The target was an N-acetyltransferase from Actinomycetes, possibly a single domain of the protein.

Target sequence: MRVKRLGEDDWRQLRDIRLRSLTEDHPVLASLEREQGFKESHWRMRLRGSPWFVATHNRRTVGLMSVIQEPGTPADERHVVGLWVAPEMRGKGVGESLLGAAADEALSDGAVRLTSWLLDGDHPAQDVLEAAGFTPSGVRMPVPRDRSLTEERWTRELGA

Starting minibinder sequence: MSDEEHEEELRGLNAKEANKKIAETVTAMAKALPKKEFEKAVKRYKKVIERVFGKDDKDLVDFLEELIDIARARLVEEMQ

In silico complex, binder last:
Amino acid sequence: MRVKRLGEDDWRQLRDIRLRSLTEDHPVLASLEREQGFKESHWRMRLRGSPWFVATHNRRTVGLMSVIQEPGTPADERHVVGLWVAPEMRGKGVGESLLGAAADEALSDGAVRLTSWLLDGDHPAQDVLEAAGFTPSGVRMPVPRDRSLTEERWTRELGA
Amino acid sequence: MSDEEHEEELRGLNAKEANKKIAETVTAMAKALPKKEFEKAVKRYKKVIERVFGKDDKDLVDFLEELIDIARARLVEEMQ
């Protein structure tokens, strides 16, 4: 199992794993129907606009993650989005490896803190965040697209 | 900051640079403005993005506006 940063020419790999993640898990901030309609140029734009990382195992893509500067947050923070691990690879350190790459990317950008949203009740995701050194921040809010759900912002301090 | 000043900050930026600048700008708007004025400022800022990038790169405009819409939704929630 290896983690690598995608280049723009890897847009098919990004598209395929992203659409699989939306088909198998329905993240509350994304829509499978909308993203199924994206053309090559849109996927290339995502790769130009933000760093994307994949995990590969036996030549198959089994995990995905990106790191962004989330608007509304301090400039020395970076935020994990799109984190997904294929069910057959869960519990094997893939999520933790992806979060390690997120931390390295954040440090290279000069950030001192990495954040992620955790959906209330998602115990497997909580276990991954804890293993990767995240702790709950206590900041909780309704999910913007589904106010019946609550998420908590988790943080990891990045050492100097 | 005026629309013209925002246009100048965005002119010539690639996707990664624009993403970062927009995150900084929307953050500043959220800190400086009450909810109603924030939503108006974001709306005006999206039109600036369309003017700067829209003739040459519709995918960039779509990408940047998607980020803004997610951020706006979370920031408005925090203002409640």
């Amino acid at each position: 199992m290896r983690v690598k940063r995608l280049g723009e020419d890897d847009w098919r790999q990004l598209r395929d794993i992203r659409l699989r993640s939306l088909t198998e898990d329905h993240p509350v901030l994304a829509s499978l129907e909308r993203e199924q309609g994206f053309k090559e140029s849109h996927w290339r734009m995502r790769l130009r606009g933000s760093p994307w990382f994949v995990a590969t195992h036996n030549r198959r893509t089994v995990g995905l993650m990106s790191v962004i500067q989330e608007p509304g947050t301090p400039a020395d923070e970076r935020h994990v989005v799109g984190l997904w691990v294929a069910p057959e690879m869960r519990g094997k350190g893939v999520g933790e490896s992806l979060l390690g790459a997120a931390a390295d990317e954040a440090l290279s950008d000069g950030a001192v803190r990495l954040t992620s949203w955790l959906l209330d009740g998602d115990h497997p995701a909580q276990d991954v965040l804890e293993a990767a050194g995240f702790t709950p921040s206590g900041v909780r809010m309704p999910v913007p697209r589904d106010r019946s759900l609550t998420e908590e912002r988790w943080t990891r301090e990045l050492g100097a | 900051m005026s629309d013209e000043e925002h246009e100048e900050e965005l002119r010539g930026l690639n996707a990664k640079e624009a993403n970062k600048k927009i995150a900084e700008t929307v953050t500043a708007m959220a800190k400086a403005l009450p909810k109603k004025e924030f939503e108006k400022a974001v709306k005006r800022y999206k039109k600036v993005i369309e003017r700067v990038f829209g003739k040459d790169d519709k995918d960039l405009v779509d990408f940047l506006e998607e980020l803004i819409d997610i951020a706006r939704a979370r920031l408005v929630e925090e203002m409640q």

All structures and binding outcomes described here were computed, and none was measured experimentally.

## Mutant 1: Thr27Ile

Thr27, in the binder's second helix, lay against target Gly72 and hydrogen-bonded to its backbone. Isoleucine here was predicted to destabilize the complex strongly, and no reliable binding mode emerged. It keeps threonine's branched shape but replaces the hydroxyl with a larger, nonpolar group, probably a poor match for exposed loop backbone.

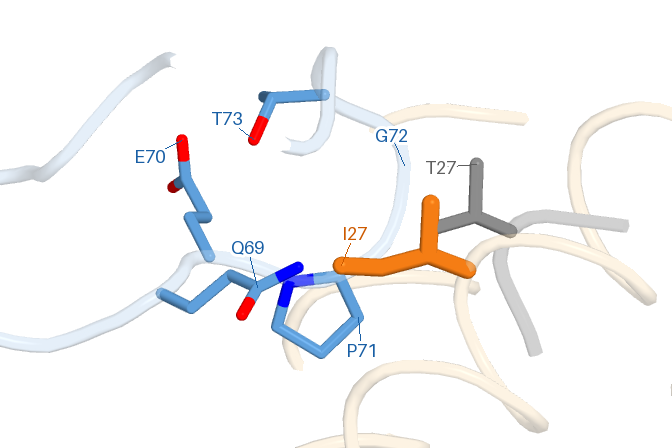
Thr27Ile overlaid on the earlier pose beside target Pro71, Gly72 and Thr73, with the old side chain gray, the new one orange and target residues blue. Each close-up shows one of several predicted models, with close polar atoms joined by dashes; only those that persist from model to model count as bonds in the text.

## Mutant 2: Asp59Asn and Glu77Met

Both positions lay in the binder's fourth helix, where Asp59 hydrogen-bonded to target Ser41 and Glu77 formed a salt bridge with target Arg147. The pair was predicted to destabilize the complex. The pose became uncertain, and the cost could not be assigned to either change.

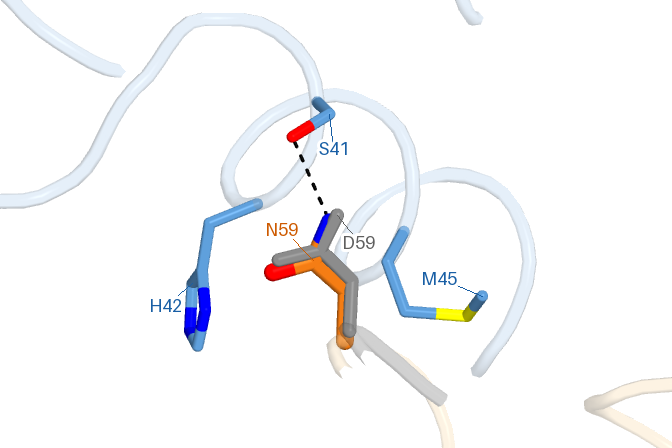
Asp59Asn near target Ser41, His42 and Met45.

## Mutant 3: Asp59Leu and Glu77Leu

Leucine replaced the same acidic partners of target Ser41 and Arg147. The prediction was a less stable complex, without a dependable pose. Leucine cannot reproduce the side-chain hydrogen bond to Ser41, a possible cause, although this mutant did not separate the positions.

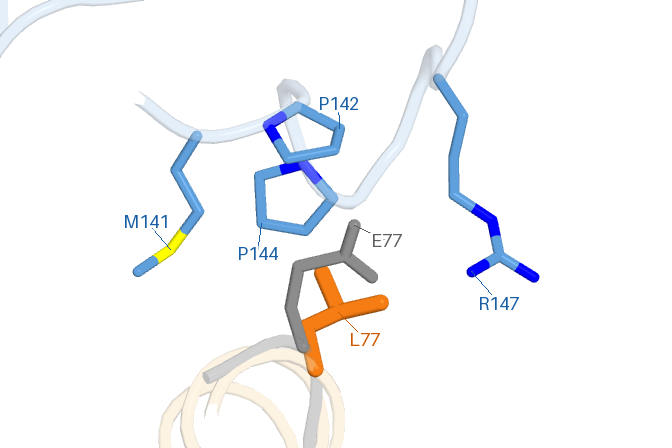
Glu77Leu near target Met141, Pro144 and Arg147.

## Mutant 4: Ala23Glu and Phe63Leu

Binder Ala23 rested on target Pro71, while Phe63, in the fourth helix, covered target Met45, Arg46 and Gly49. Together the changes were predicted to destabilize the complex severely. The binder could not be placed with confidence. A charged group crowding Pro71 or altered packing around Met45 might have been responsible.

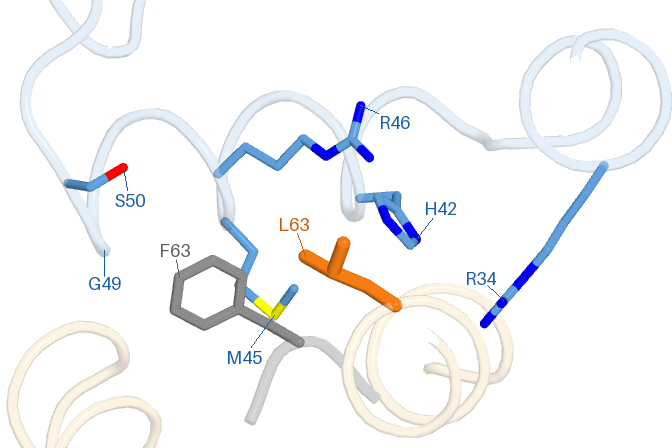
Phe63Leu beside target Met45, Arg46 and Gly49.

## Mutant 5: Ala15Leu and Phe63Gln

This mutant enlarged binder Ala15, which touched target Arg48, and put a polar amide in place of the ring over target Met45. A large destabilization was predicted, and the pose was unresolved. Glutamine may suit the methionine surface poorly, but crowding by Leu15 was also plausible.

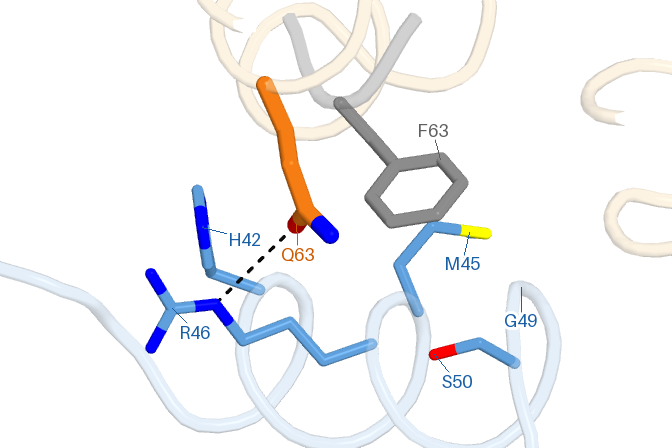
Phe63Gln beside target His42, Met45 and Arg46.

## Mutant 6: Asp59Ser and Glu77Gln

Neutral polar residues replaced the binder's acids facing target Ser41 and Arg147. These were predicted to destabilize the complex, leaving no trustworthy pose. Retaining hydrogen-bonding groups was apparently insufficient, though the individual effects remained unknown.

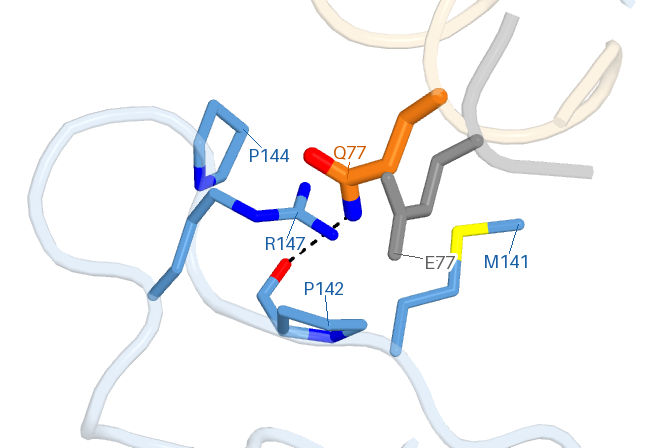
Glu77Gln near target Met141, Pro144 and Arg147.

## Mutant 7: Glu66Asn and Arg74Lys

In the binder's fourth helix, Glu66 paired with target Arg34 and Arg46, despite lying near Glu35. Binder Arg74 bridged target Glu70 and Glu151 and packed against Trp117, Met141 and Pro144. Predicted stability fell sharply with the double change, and no convincing pose remained. Asparagine lacks the charge and lysine lacks arginine's flat guanidinium group, so either site could have suffered.

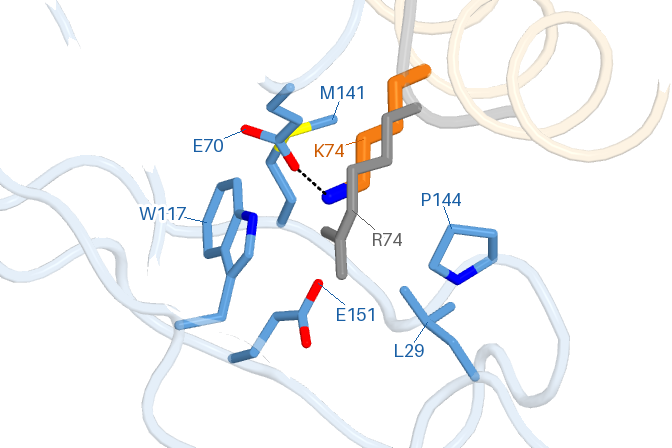
Arg74Lys among target Glu70, Trp117 and Glu151.

## Mutant 8: Glu78Phe

Glu78, near the binder's C-terminus, leaned on target Met141. Phenylalanine was predicted to leave stability essentially unchanged and was not retained. Its ring kept the Met141 contact and reached target Val139, but this peripheral packing apparently added little.

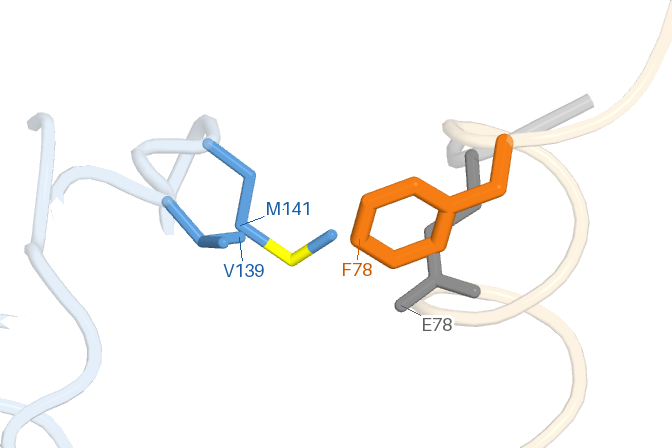
Glu78Phe beside target Val139 and Met141.

## Mutant 9: Lys20Thr

Lys20, in the binder's second helix, only grazed target Gln69. With threonine, the complex was predicted to be about as stable as before, so lysine stayed. The contact remained marginal, suggesting that little depended on it.

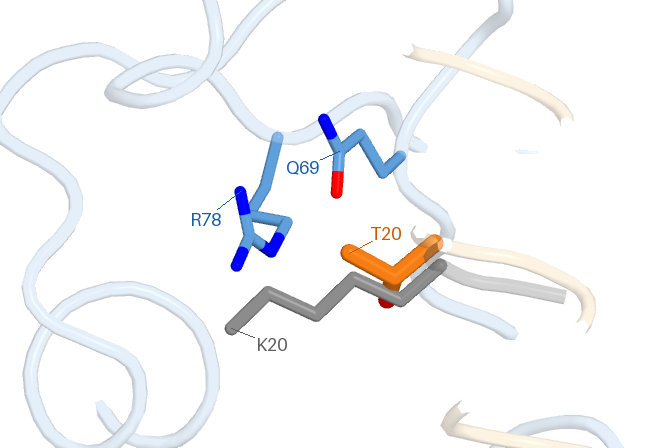
Lys20Thr near target Gln69 and Arg78.

## Mutant 10: Asp59Glu

Here binder Asp59, the hydrogen-bond partner of target Ser41, was lengthened by one methylene. This alone was predicted to destabilize the complex greatly, and no reliable pose was found. Since the charge was preserved, the position probably required aspartate's shorter reach.

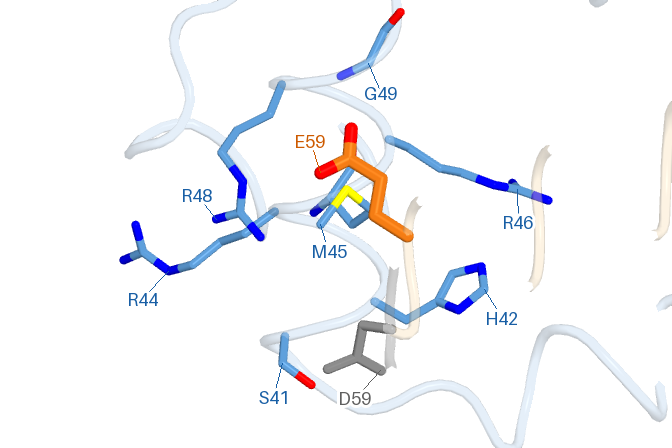
Asp59Glu overlaid on the earlier pose near target Ser41, His42 and Met45.

## Mutant 11: Glu77Pro

Proline replaced the binder glutamate that paired with target Arg147. The change was predicted to destabilize the complex. Pro77 packed on target Met141, binder Glu78 lost its own contact there, and binder Leu67 now touched target Pro71. Although the salt bridge disappeared, the rearrangement suggested that proline, which lacks a backbone amide hydrogen, had disturbed the end of the helix.

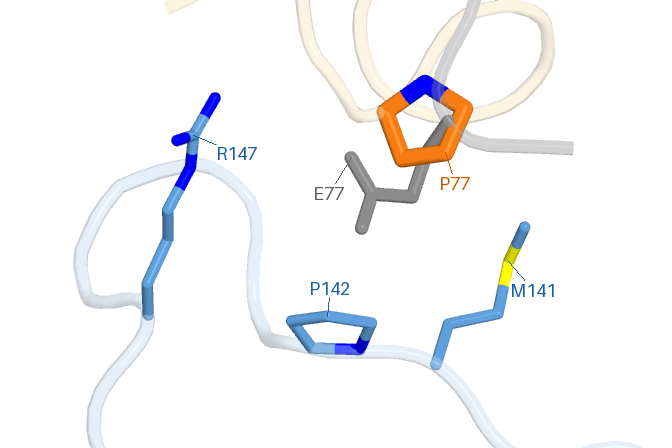
Glu77Pro near target Met141, Pro142 and Arg147.

## Mutant 12: Asp57Ile

Asp57, in the loop before the binder's fourth helix, made only faint contact with target Met45 and Arg48. Isoleucine brought a large predicted destabilization and an uncertain pose. Those contacts did not explain the result; aspartate may instead have supported the loop's shape.

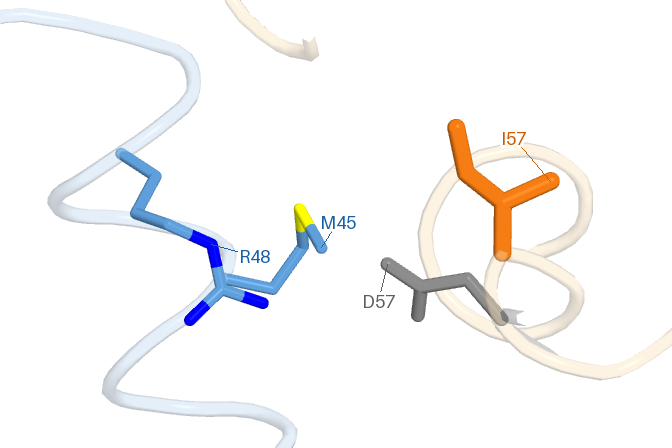
Asp57Ile overlaid on the earlier pose near target Met45 and Arg48.

## Mutant 13: Lys16Ala

Lys16, in the binder's second helix, held its positive charge close to target Arg5. Alanine was predicted to stabilize the complex, and this mutant became the working design. Ala16 merely brushed target Arg48 and Gly49, so the gain probably came from relieving repulsion.

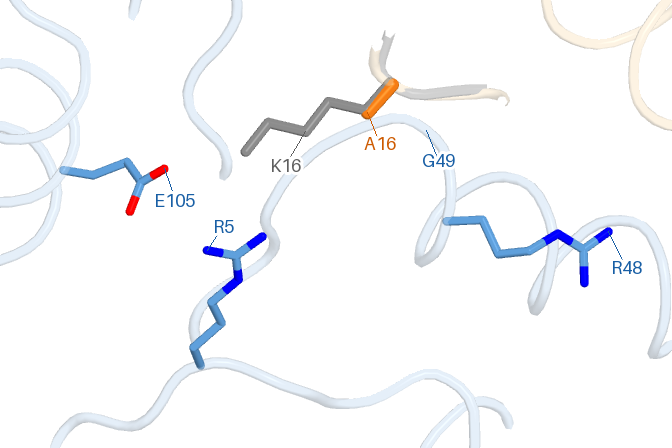
Lys16Ala near target Arg5, Arg48 and Gly49.

## Mutant 14: Arg74Glu

In the new working design, Arg74 still bridged target Glu70 and Glu151 and lay against Trp117 and Pro144. Reversing its charge was predicted to destabilize the complex severely. No credible pose survived, most likely because a carboxylate now faced the target's acids.

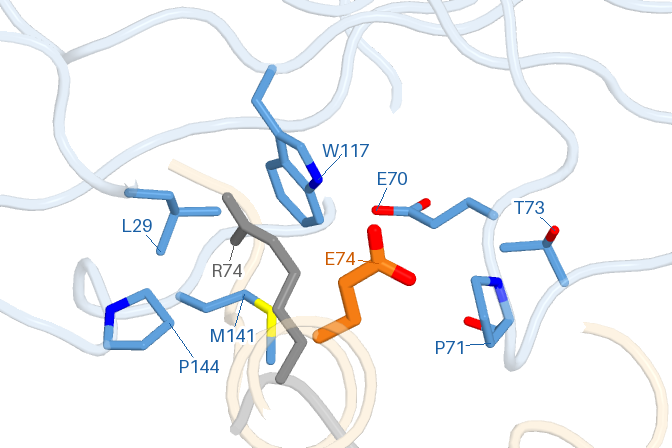
Arg74Glu overlaid on the earlier pose near target Glu70, Trp117 and Pro144.

## Mutant 15: Val26Ala

Val26, in the binder's second helix, packed on target Pro71. Trimming it to alanine gave a much less stable predicted complex, with no well-defined pose. The missing methyl groups probably left a gap against the proline or loosened the binder's own packing.

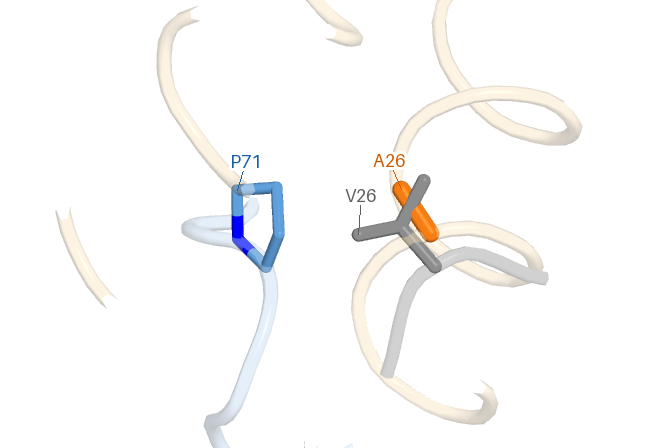
Val26Ala overlaid on the earlier pose beside target Pro71.

## Mutant 16: Lys20Arg

Binder Lys20 now lay near the like charge of target Arg78. Arginine made no appreciable difference to predicted stability and was not adopted. It kept the positive charge and scarcely reached target Gln69, again suggesting a tolerant edge position.

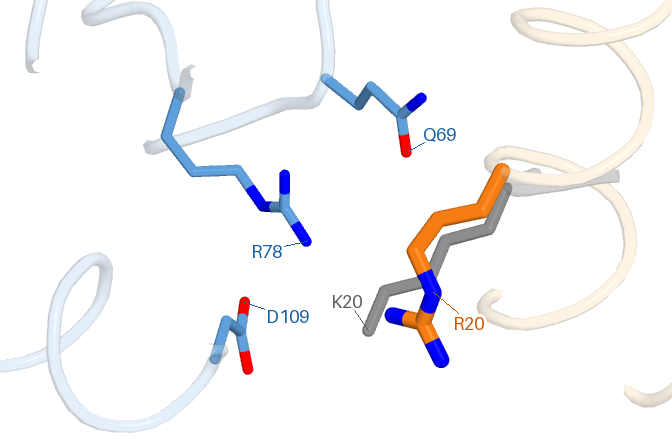
Lys20Arg near target Gln69, Arg78 and Asp109.

## Mutant 17: Glu77Leu

Binder Glu77, still salt-bridged to target Arg147, was changed to leucine with Asp59 intact. The change was predicted to stabilize the complex and joined Lys16Ala in the working design. Leu77 packed on target Pro144 and Arg147, and binder Asn19 regained a hydrogen bond to target Ser50 seen in the starting design.

Nonpolar packing by a helix-compatible residue apparently outweighed the salt bridge. This pointed to Asp59Leu as the liability in mutant 3, although that mutant had also carried Lys16.

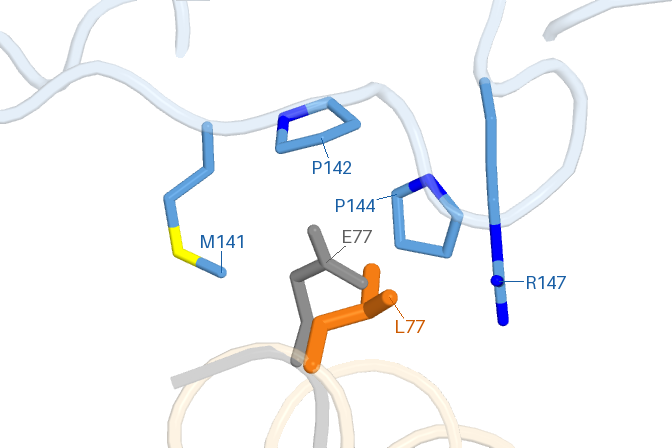
Glu77Leu beside target Pro144 and Arg147.

## Mutant 18: Phe63Ile and Leu67Arg

Binder Phe63 covered target Met45, Arg46 and Gly49, whereas Leu67, one helical turn away, had no persistent target contact. The combination was predicted to stabilize the complex strongly, and both changes entered the working design.

Ile63 packed on target His42, Met45 and Arg46, while Arg67 hydrogen-bonded to target Ser50 and lay against Ile68. Binder Thr27 gained a hydrogen bond to the backbone of target Thr73, and binder Asp59 settled against His42 and Met45. In exchange, binder Asn19, Glu66 and Leu75 lost their respective contacts with target Ser50, Arg46 and Pro71. The smaller isoleucine may have let the helix reseat while arginine reached across the interface, but neither change was tested alone.

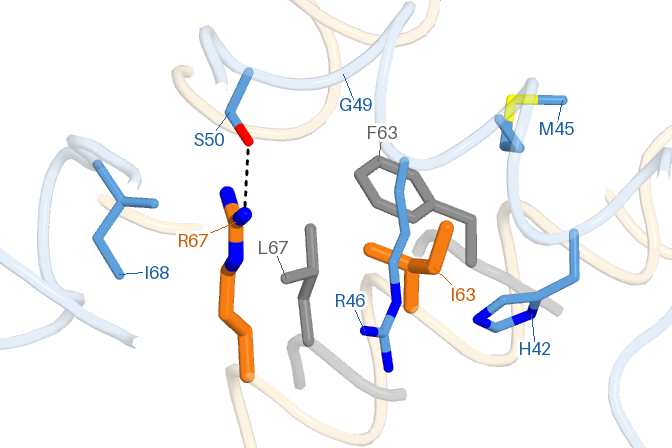
Phe63Ile and Leu67Arg beside target His42, Met45, Arg46, Ser50 and Ile68.

## Mutant 19: Glu65Arg and Leu77Tyr

Binder Glu65 had no lasting contact with the target, and Leu77 by now rested on target Met141. Predicted stability was little altered by the pair, which was not kept. Arg65 likewise found no steady partner, and Tyr77 extended across target Met141 and Pro142. The extra bulk seemed to offer little, unless the changes offset one another.

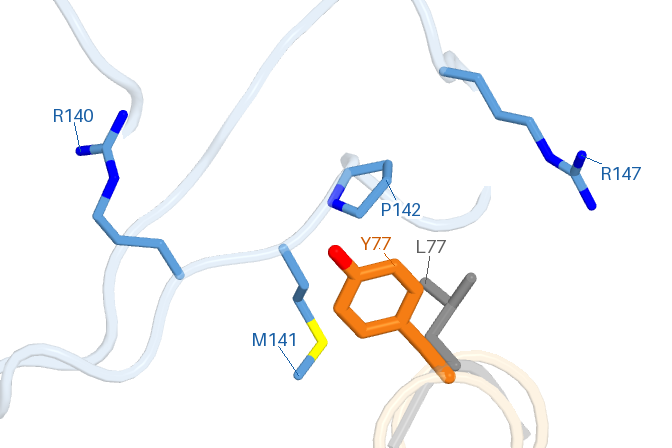
Leu77Tyr beside target Met141 and Pro142.

## The final design and the target's preferences

The best design was mutant 18, carrying Lys16Ala, Phe63Ile, Leu67Arg and Glu77Leu. It was predicted to form a far more stable complex than the starting binder, with a confidently modelled interface.

Final sequence: MSDEEHEEELRGLNAAEANKKIAETVTAMAKALPKKEFEKAVKRYKKVIERVFGKDDKDLVDILEERIDIARARLVLEMQ

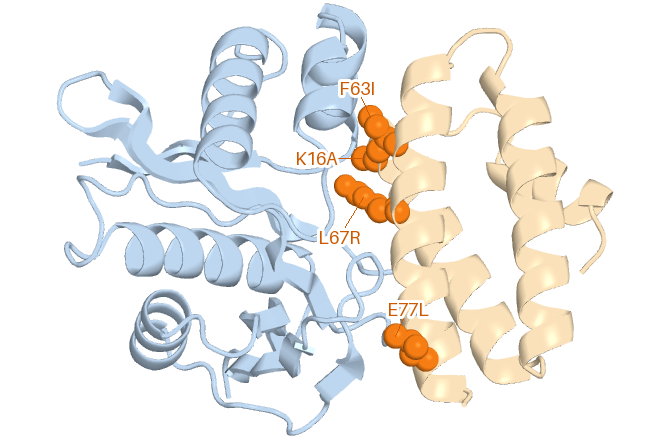
The final complex, with the target pale blue, the binder pale orange and side chains differing from the start as orange spheres.

The predictions favored an interface carried by the binder's second and fourth helices. In the second, they favored nonpolar Val26 against target Pro71, the hydroxyl of Thr27 at the Gly72–Thr73 backbone, and a small neutral residue at position 16, near target Arg5.

In the fourth helix, they favored short, acidic Asp59 at target Ser41 and Arg74 between target Glu70 and Glu151. Ile63 over target Met45 and Arg67 reaching target Ser50 were favored as a pair, and leucine suited position 77, beside target Met141 and Pro144. Binder Ala15, Ala23 and Glu66 also kept target contacts, but were varied only alongside other changes. Positions 20 and 78 tolerated the replacements tried.

The predictions argued against lysine at binder position 16, isoleucine at 27 or 57, a smaller residue at 26, a longer acid at 59, a negative charge at 74 and proline at 77.